User: The target is a DUF4936 domain-containing protein from Polynucleobacter, possibly a single domain of it. Where does this 92-residue minibinder sit on it?

Target: MNLYVYYKFLVDELPGVSSVVQRVQEQLAKEFPGLEFDLLKRPNKDDAGRETWMEIYILSDAVLPQFRLRLDQLALEEGLPHPRLNELFVPIDS

Starting binder: SFLEKLKRMGAISLELRYFMEGYSEEALEKVRKKAKKEGFSELEFYALAAIVYLYKGDLKTFRKLRKKAKELFKKTGDKEFEAEFNRRVKGQ

This is the structural model for those sequences.
Amino acid sequence: MNLYVYYKFLVDELPGVSSVVQRVQEQLAKEFPGLEFDLLKRPNKDDAGRETWMEIYILSDAVLPQFRLRLDQLALEEGLPHPRLNELFVPIDS
Amino acid sequence: SFLEKLKRMGAISLELRYFMEGYSEEALEKVRKKAKKEGFSELEFYALAAIVYLYKGDLKTFRKLRKKAKELFKKTGDKEFEAEFNRRVKGQ
Repeated sequence: MNLYVYYKFLVDELPGVSSVVQRVQEQLAKEFPGLEFDLLKRPNKDDAGRETWMEIYILSDAVLPQFRLRLDQLALEEGLPHPRLNELFVPIDS
Repeated sequence: SFLEKLKRMGAISLELRYFMEGYSEEALEKVRKKAKKEGFSELEFYALAAIVYLYKGDLKTFRKLRKKAKELFKKTGDKEFEAEFNRRVKGQ
């Protein structure tokens, strides 16, 4: 199961967000063994000067509900950029 | 503080999403009762939970909770809390 979480924000208003996301991702990897993750961004800002970032998570269907709840809790606690839009995908051969 | 109240409301209200892909009167009432036991007024529940669900990107649940919060703001007249709520939901 592939979970994509993306958001837009003004990086100058929230300095250091990449380190915070990395810490959240490393914590989730400890709590959910076998978690694969990444953090990407669009190459260009939008018309409002915002960057668009994408968090990527790959994990089994069995733990996805618990993972999504935990991610939402950590994102709120750590003040990650919002709103956090979610897209859920499965491999084509699923 | 407002942020601490928001984090506490997150801990209470995020389970609604876990069991549902939307709004349910039964699940909402359970969460509202839990929030009441933790000292949140009805207005605080709907307003703070709306912000939680906006932040997590669940716009359908956000809009339902916001509608109730707006009704309660009209009844209570808490202008300071309403201004903070509007700032939080408008600045998205």

Model: It lies along a target helix and the following loop and strand. Binder Leu6 and Val52 rest on target Leu76, binder Arg17 and Lys56 form salt bridges with target Asp72, and binder Tyr55 reaches target His82 and Arg84. All structures and outcomes here come from a computational model's assessment of each interface, not from measurement. Each mutant is compared with the parent, the best design so far.

User: What do Gly10→Ala and Arg66→Lys do to the binder?

Model: This mutant scores below the parent and has no reliable pose. Gly10 grazes target Leu76, while Arg66 has no lasting contact. An added methyl may crowd the interface, but the changes are not separated here.

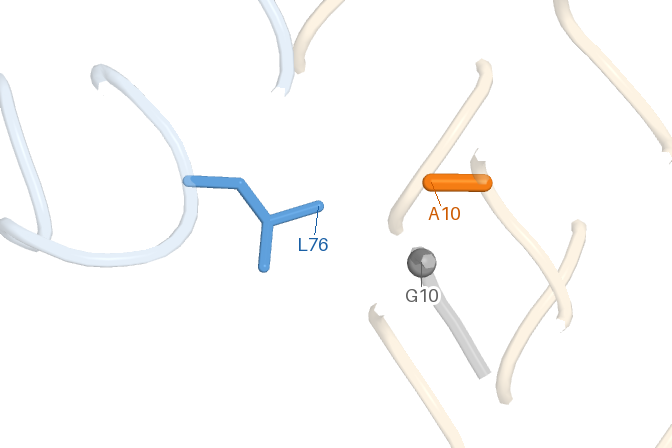
Gly10→Ala beside target Leu76, with the old residue gray, the new one orange and target residues blue. Dashes in these pictures mark polar contacts in a single prediction; a bond that most other predictions lack is treated as absent in the text.

User: What about Leu16→Ala with Gln92→Asn?

Model: The pair is predicted to be harmful. Position 16 stays off the target. At the binder's tail, Asn92 hydrogen-bonds to target His82, which glutamine only brushes, but binder Lys7 and Tyr55 lose hydrogen bonds to the target backbone.

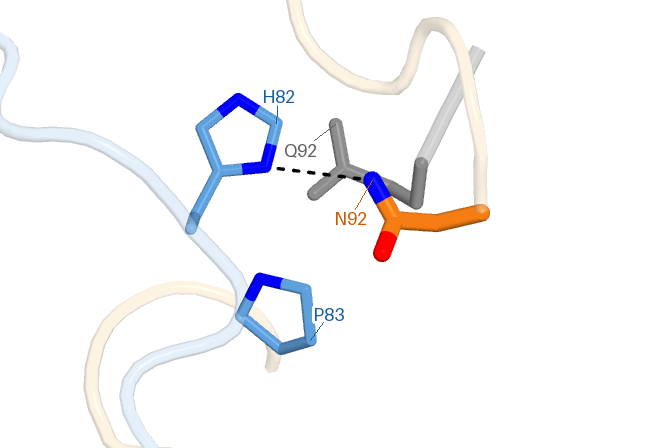
Gln92→Asn near target His82 and Pro83.

User: And Leu14→Phe with Gln92→Asn?

Model: The modelled interface improves, and both changes carry forward. In the binder's first helix, Leu14 touches target Asp72 and Gln73; phenylalanine also reaches Leu69 and Leu76, plausibly covering more nonpolar surface. Asn92 again bonds to target His82. The pose shifts, bringing binder Leu54 against target His82 and Pro83, and neither change earns sole credit.

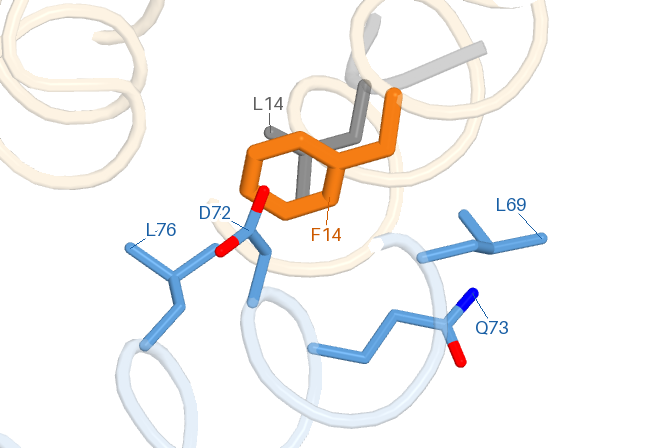
Leu14→Phe with target Leu69, Asp72, Gln73 and Leu76.

User: How do Tyr55→Phe and Arg88→Ile fare?

Model: They are predicted to be severely damaging, leaving no dependable pose. In the parent, Tyr55 of the third helix nestles between the target's helix and loop and hydrogen-bonds to its Leu80 backbone. Arg88, in the fifth helix, bonds to the target's Leu76 backbone. Neither new side chain can make such bonds.

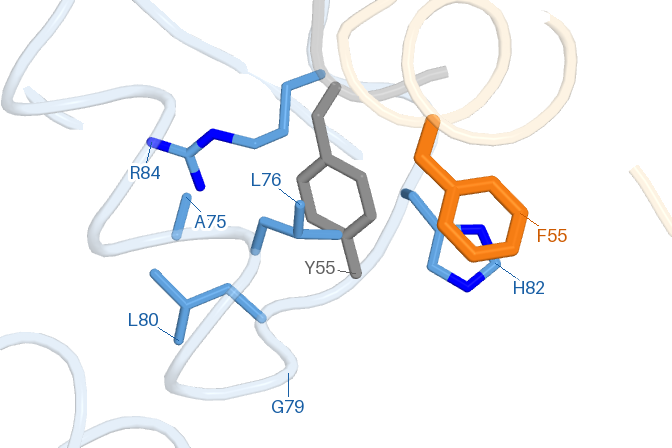
Tyr55→Phe among target Ala75, Leu76, Gly79, Leu80, His82 and Arg84.

User: What does Lys7→Ile do alone?

Model: It scores far below the parent, and the binder's placement becomes uncertain. Lys7 lies against target Glu77, an acidic neighbour that probably suits a flexible, positive side chain better than a branched, nonpolar one.

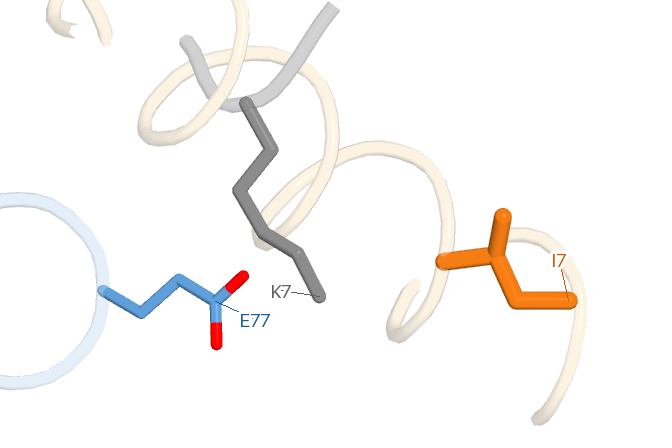
Lys7→Ile near target Glu77, with the mutant laid onto the parent's pose.

User: What happens with Ile51→Leu and Leu54→His?

Model: The modelled interface deteriorates sharply, with no convincing pose. Ile51 only skims target Leu76, but Leu54 rests on target His82 and Pro83 and pairs its backbone with that of Arg84. Polar histidine may fit poorly there, though either change could be responsible.

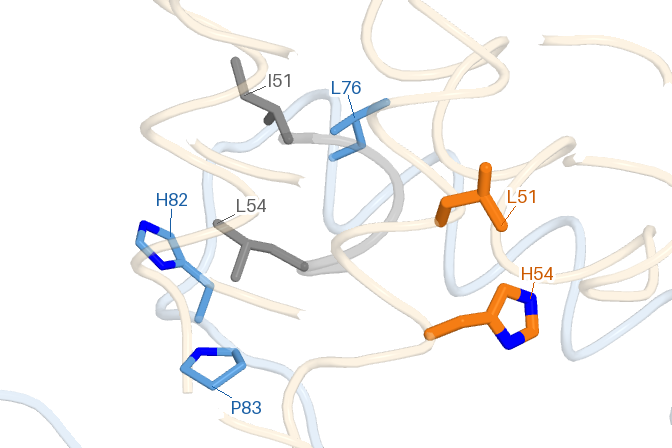
Leu54→His and Ile51→Leu on the parent's pose, with target Leu76, His82 and Pro83.

User: And Tyr55→Phe with Val89→His?

Model: This mutant scores far below the parent and cannot be placed reliably. Val89 has only a glancing contact with target His82. Both mutants lacking the Tyr55 hydroxyl fare badly, suggesting that its bond to target Leu80 matters, although each carries another change.

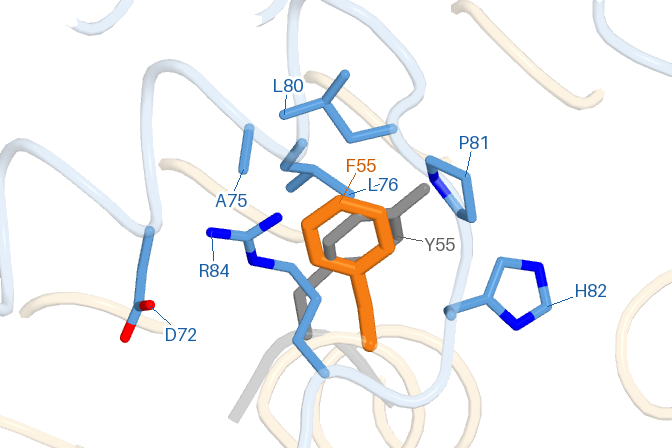
Tyr55→Phe with surrounding target residues, including Leu76, Leu80 and His82.

User: What about Ile51→Val with Leu54→Ile?

Model: These are predicted to be harmful. Ile54 keeps leucine's contacts, while the shorter Val51 loses its light touch on target Leu76. A backbone bond between binder Gly57 and target Arg84 also disappears, so side-chain shape may influence how this segment sits.

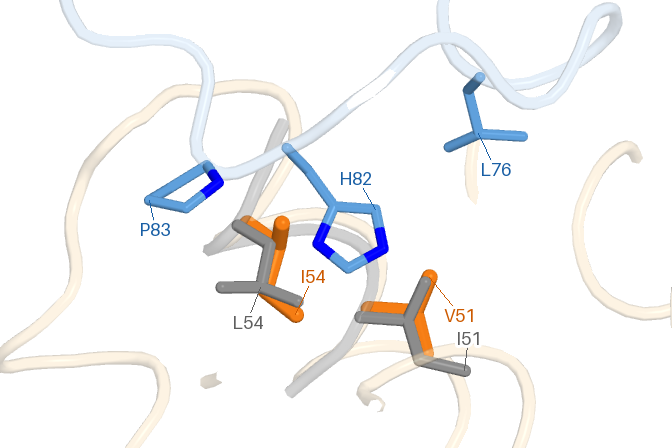
Leu54→Ile and Ile51→Val near target Leu76, His82 and Pro83.

User: How does Lys90→Ser compare?

Model: It scores below the parent. Lys90, in the tail, brushes target Glu13 and His82. Serine gains a backbone bond to that histidine, but binder Leu54 and Tyr55 lose contacts with target Arg84, which may outweigh the gain.

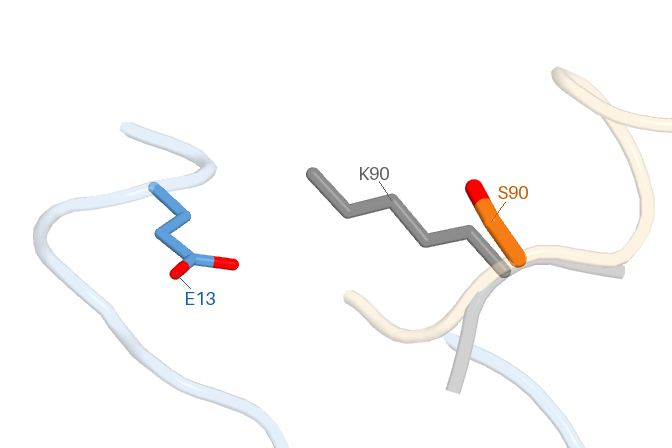
Lys90→Ser near target Glu13.

User: What follows from Leu6→Tyr?

Model: The modelled interface deteriorates greatly. Tyrosine still touches target Leu76, but binder Phe14 loses contact with target Gln73 and Leu76. The bulkier side chain seems to disturb the seating of the first helix.

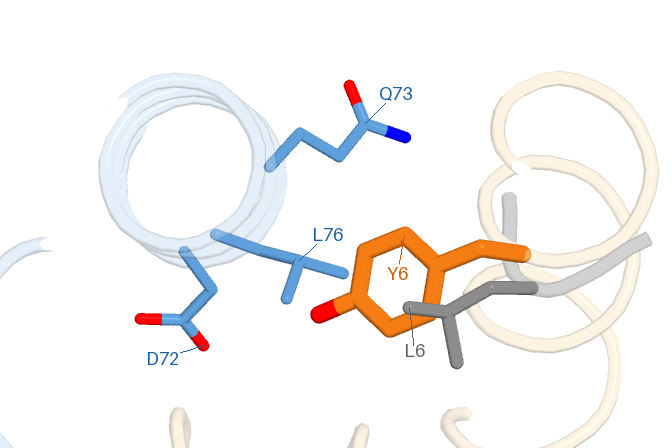
Leu6→Tyr with target Asp72, Gln73 and Leu76, the parent laid onto the new pose.

User: And Leu6→Ala with Lys90→Glu?

Model: The pair is predicted to be very harmful, and no trustworthy pose emerges. Alanine may be too short to cover target Leu76, while Glu90 would bring a negative charge near target Glu13. Either could contribute.

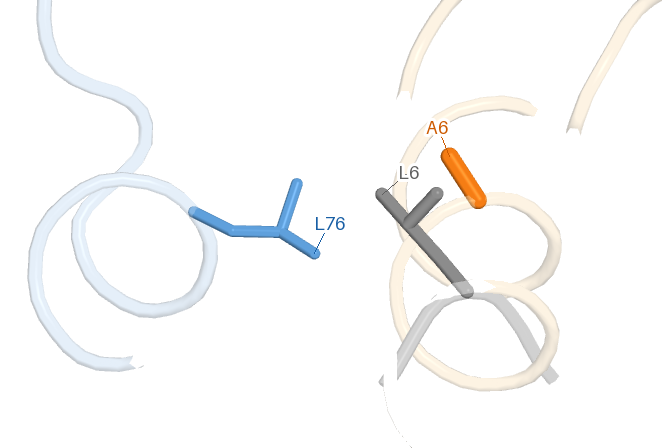
Leu6→Ala beside target Leu76.

User: What about Arg17→Trp with Asn92→Gln?

Model: This mutant scores above the parent and replaces it. Arg17 pairs with target Asp72 but also sits near the positive Arg68. Trp17 has no stable target contact, so any benefit may come from relieved repulsion or a resettled helix. Binder Tyr18 and Phe19 gain packing on the target helix, and binder Lys7 forms a salt bridge with target Glu77. Gln92 trades the bond to target His82 for contact with the target's Leu14.

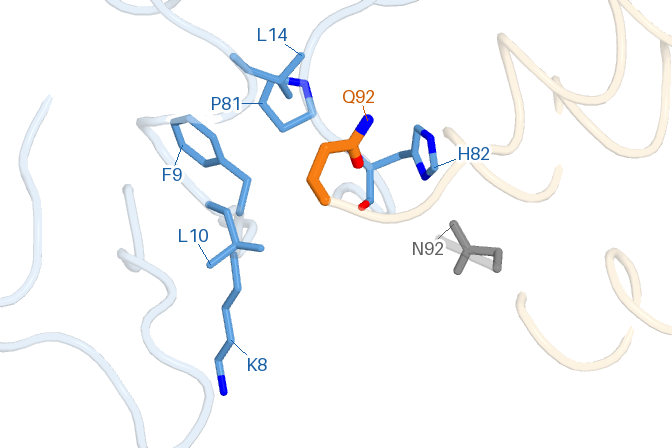
Asn92→Gln near target residues including Leu14 and His82, the parent laid onto the new pose.

User: How do Phe19→Trp and Arg88→Asn fare?

Model: They are predicted to be damaging. Phe19 covers target Pro65, Gln66 and Leu69, contacts the larger tryptophan fails to keep. Asn88 retains the main-chain bond to target His82 but loses arginine's bond to target Leu76.

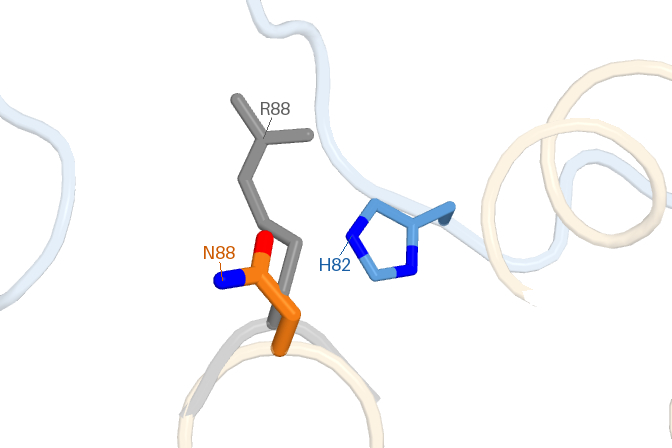
Arg88→Asn beside target His82, the parent laid onto the new pose.

User: And Arg88→Phe by itself?

Model: The modelled interface deteriorates. Again the main-chain bond to target His82 survives and the bond to target Leu76 goes. Arginine probably suits this spot because it offers both reach and hydrogen-bond donors.

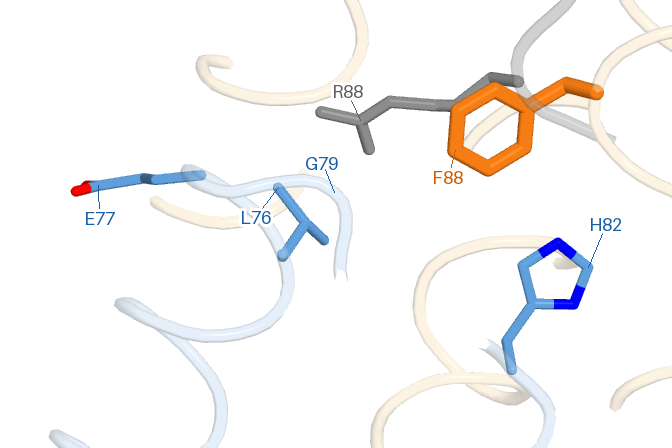
Arg88→Phe with target Leu76, Glu77, Gly79 and His82.

User: What do Gly10→Ala and Gln92→Asn do together?

Model: The mutant scores below the parent. Asn92 regains the bond to target His82. Ala10 presses on target Leu76 while binder Phe14 loses that contact, as though the methyl displaces the ring.

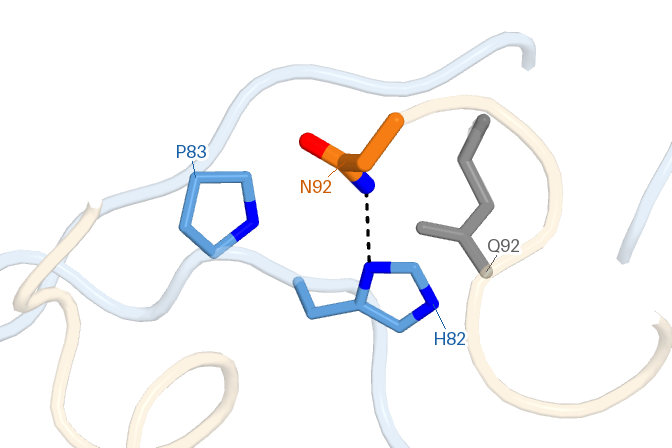
Gln92→Asn near target His82 and Pro83, the parent laid onto the new pose.

User: What about Phe19→Tyr with Leu59→Thr?

Model: These are predicted to be strongly damaging. Tyr19 loses phenylalanine's contacts on the target helix, and Thr59, in the fourth helix, only grazes target Pro83, where leucine sits snugly. Both add polarity at largely nonpolar contacts, a plausible cause.

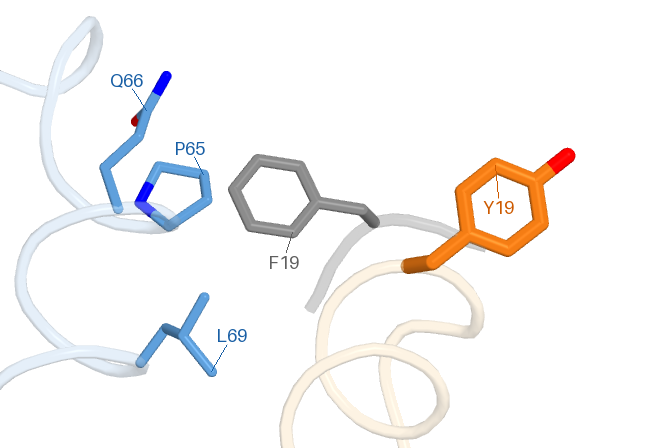
Phe19→Tyr with target Pro65, Gln66 and Leu69.

User: And Gln92→Asn alone?

Model: It is predicted to be helpful and carries forward. Asparagine gives up target Leu14 to bond with His82, and binder Leu54 regains target Pro83. By comparison, Gly10→Ala accounts for the setback when paired with this change. The new parent also differs from the earlier Phe14 and Asn92 parent only by Arg17→Trp, so that change is predicted to be advantageous too.

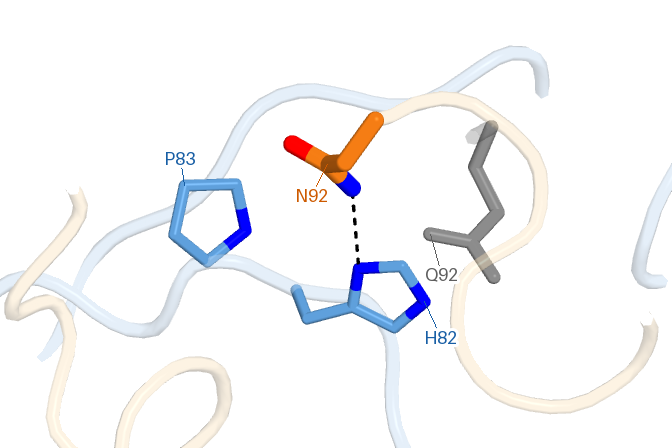
Gln92→Asn beside target His82 and Pro83, the parent laid onto the new pose.

User: What happens with Phe14→Leu and Val52→Ala?

Model: The modelled interface deteriorates badly, leaving no credible pose. Phe14 spans the target helix from Leu69 to Leu76, and Val52 lightly touches the latter. Shrinking both probably leaves that surface poorly covered.

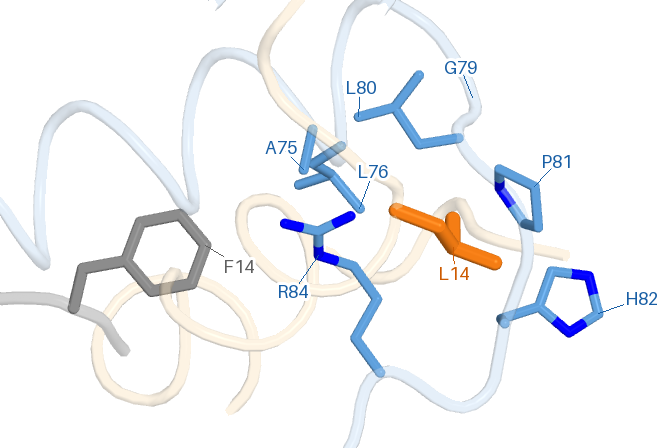
Phe14→Leu laid onto the parent's pose, with target residues including Ala75, Leu76 and His82.

User: And Ala11→Thr with Phe14→Leu?

Model: This scores below the parent. Thr11 adds a hydrogen bond to target Gln73 where alanine has no lasting contact, but binder Leu14 falls short of target Leu76. The polar gain apparently does not repay the lost packing.

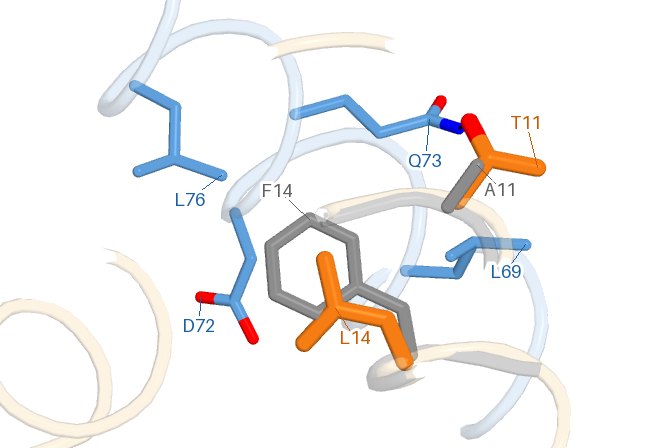
Phe14→Leu and Ala11→Thr with target Leu69, Asp72, Gln73 and Leu76.

User: Which design is best overall?

Model: The one carrying Leu14→Phe, Arg17→Trp and Gln92→Asn. It scores far above the start, and its interface is predicted with confidence.

Final binder: SFLEKLKRMGAISFELWYFMEGYSEEALEKVRKKAKKEGFSELEFYALAAIVYLYKGDLKTFRKLRKKAKELFKKTGDKEFEAEFNRRVKGN

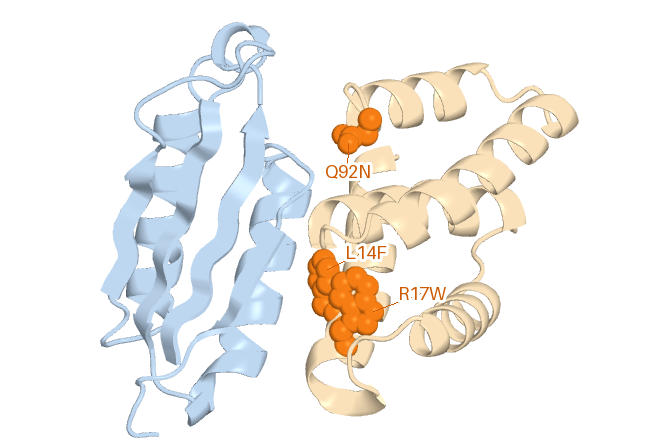
The final complex, with the target pale blue, the binder pale orange and side chains that differ from the start as orange spheres.

User: What does this target want from a binder?

Model: The predictions favor close-fitting nonpolar cover along the target helix: binder Leu6 and Phe14 on target Leu76, and binder Tyr18 and Phe19 around target Pro65 and Leu69. They also favor lysine at binder position 7 facing target Glu77, glycine at 10 to leave room, and tryptophan over arginine at 17, though it makes no direct, lasting contact.

At the helix end and loop, they favor hydrogen bonds from binder Tyr55, Arg88 and Asn92 to the target's Leu80 backbone, Leu76 backbone and His82, respectively, with binder Leu54 and Leu59 against target Pro83. Support for positions 14, 19, 54, 55 and 59 comes from paired changes, and for Tyr18 from contacts alone.

The predictions disfavor extra bulk at binder positions 6 and 10, nonpolar replacements for Lys7 or Arg88, removal of the Tyr55 hydroxyl, and new hydrogen bonds that come at the cost of covering target Leu76.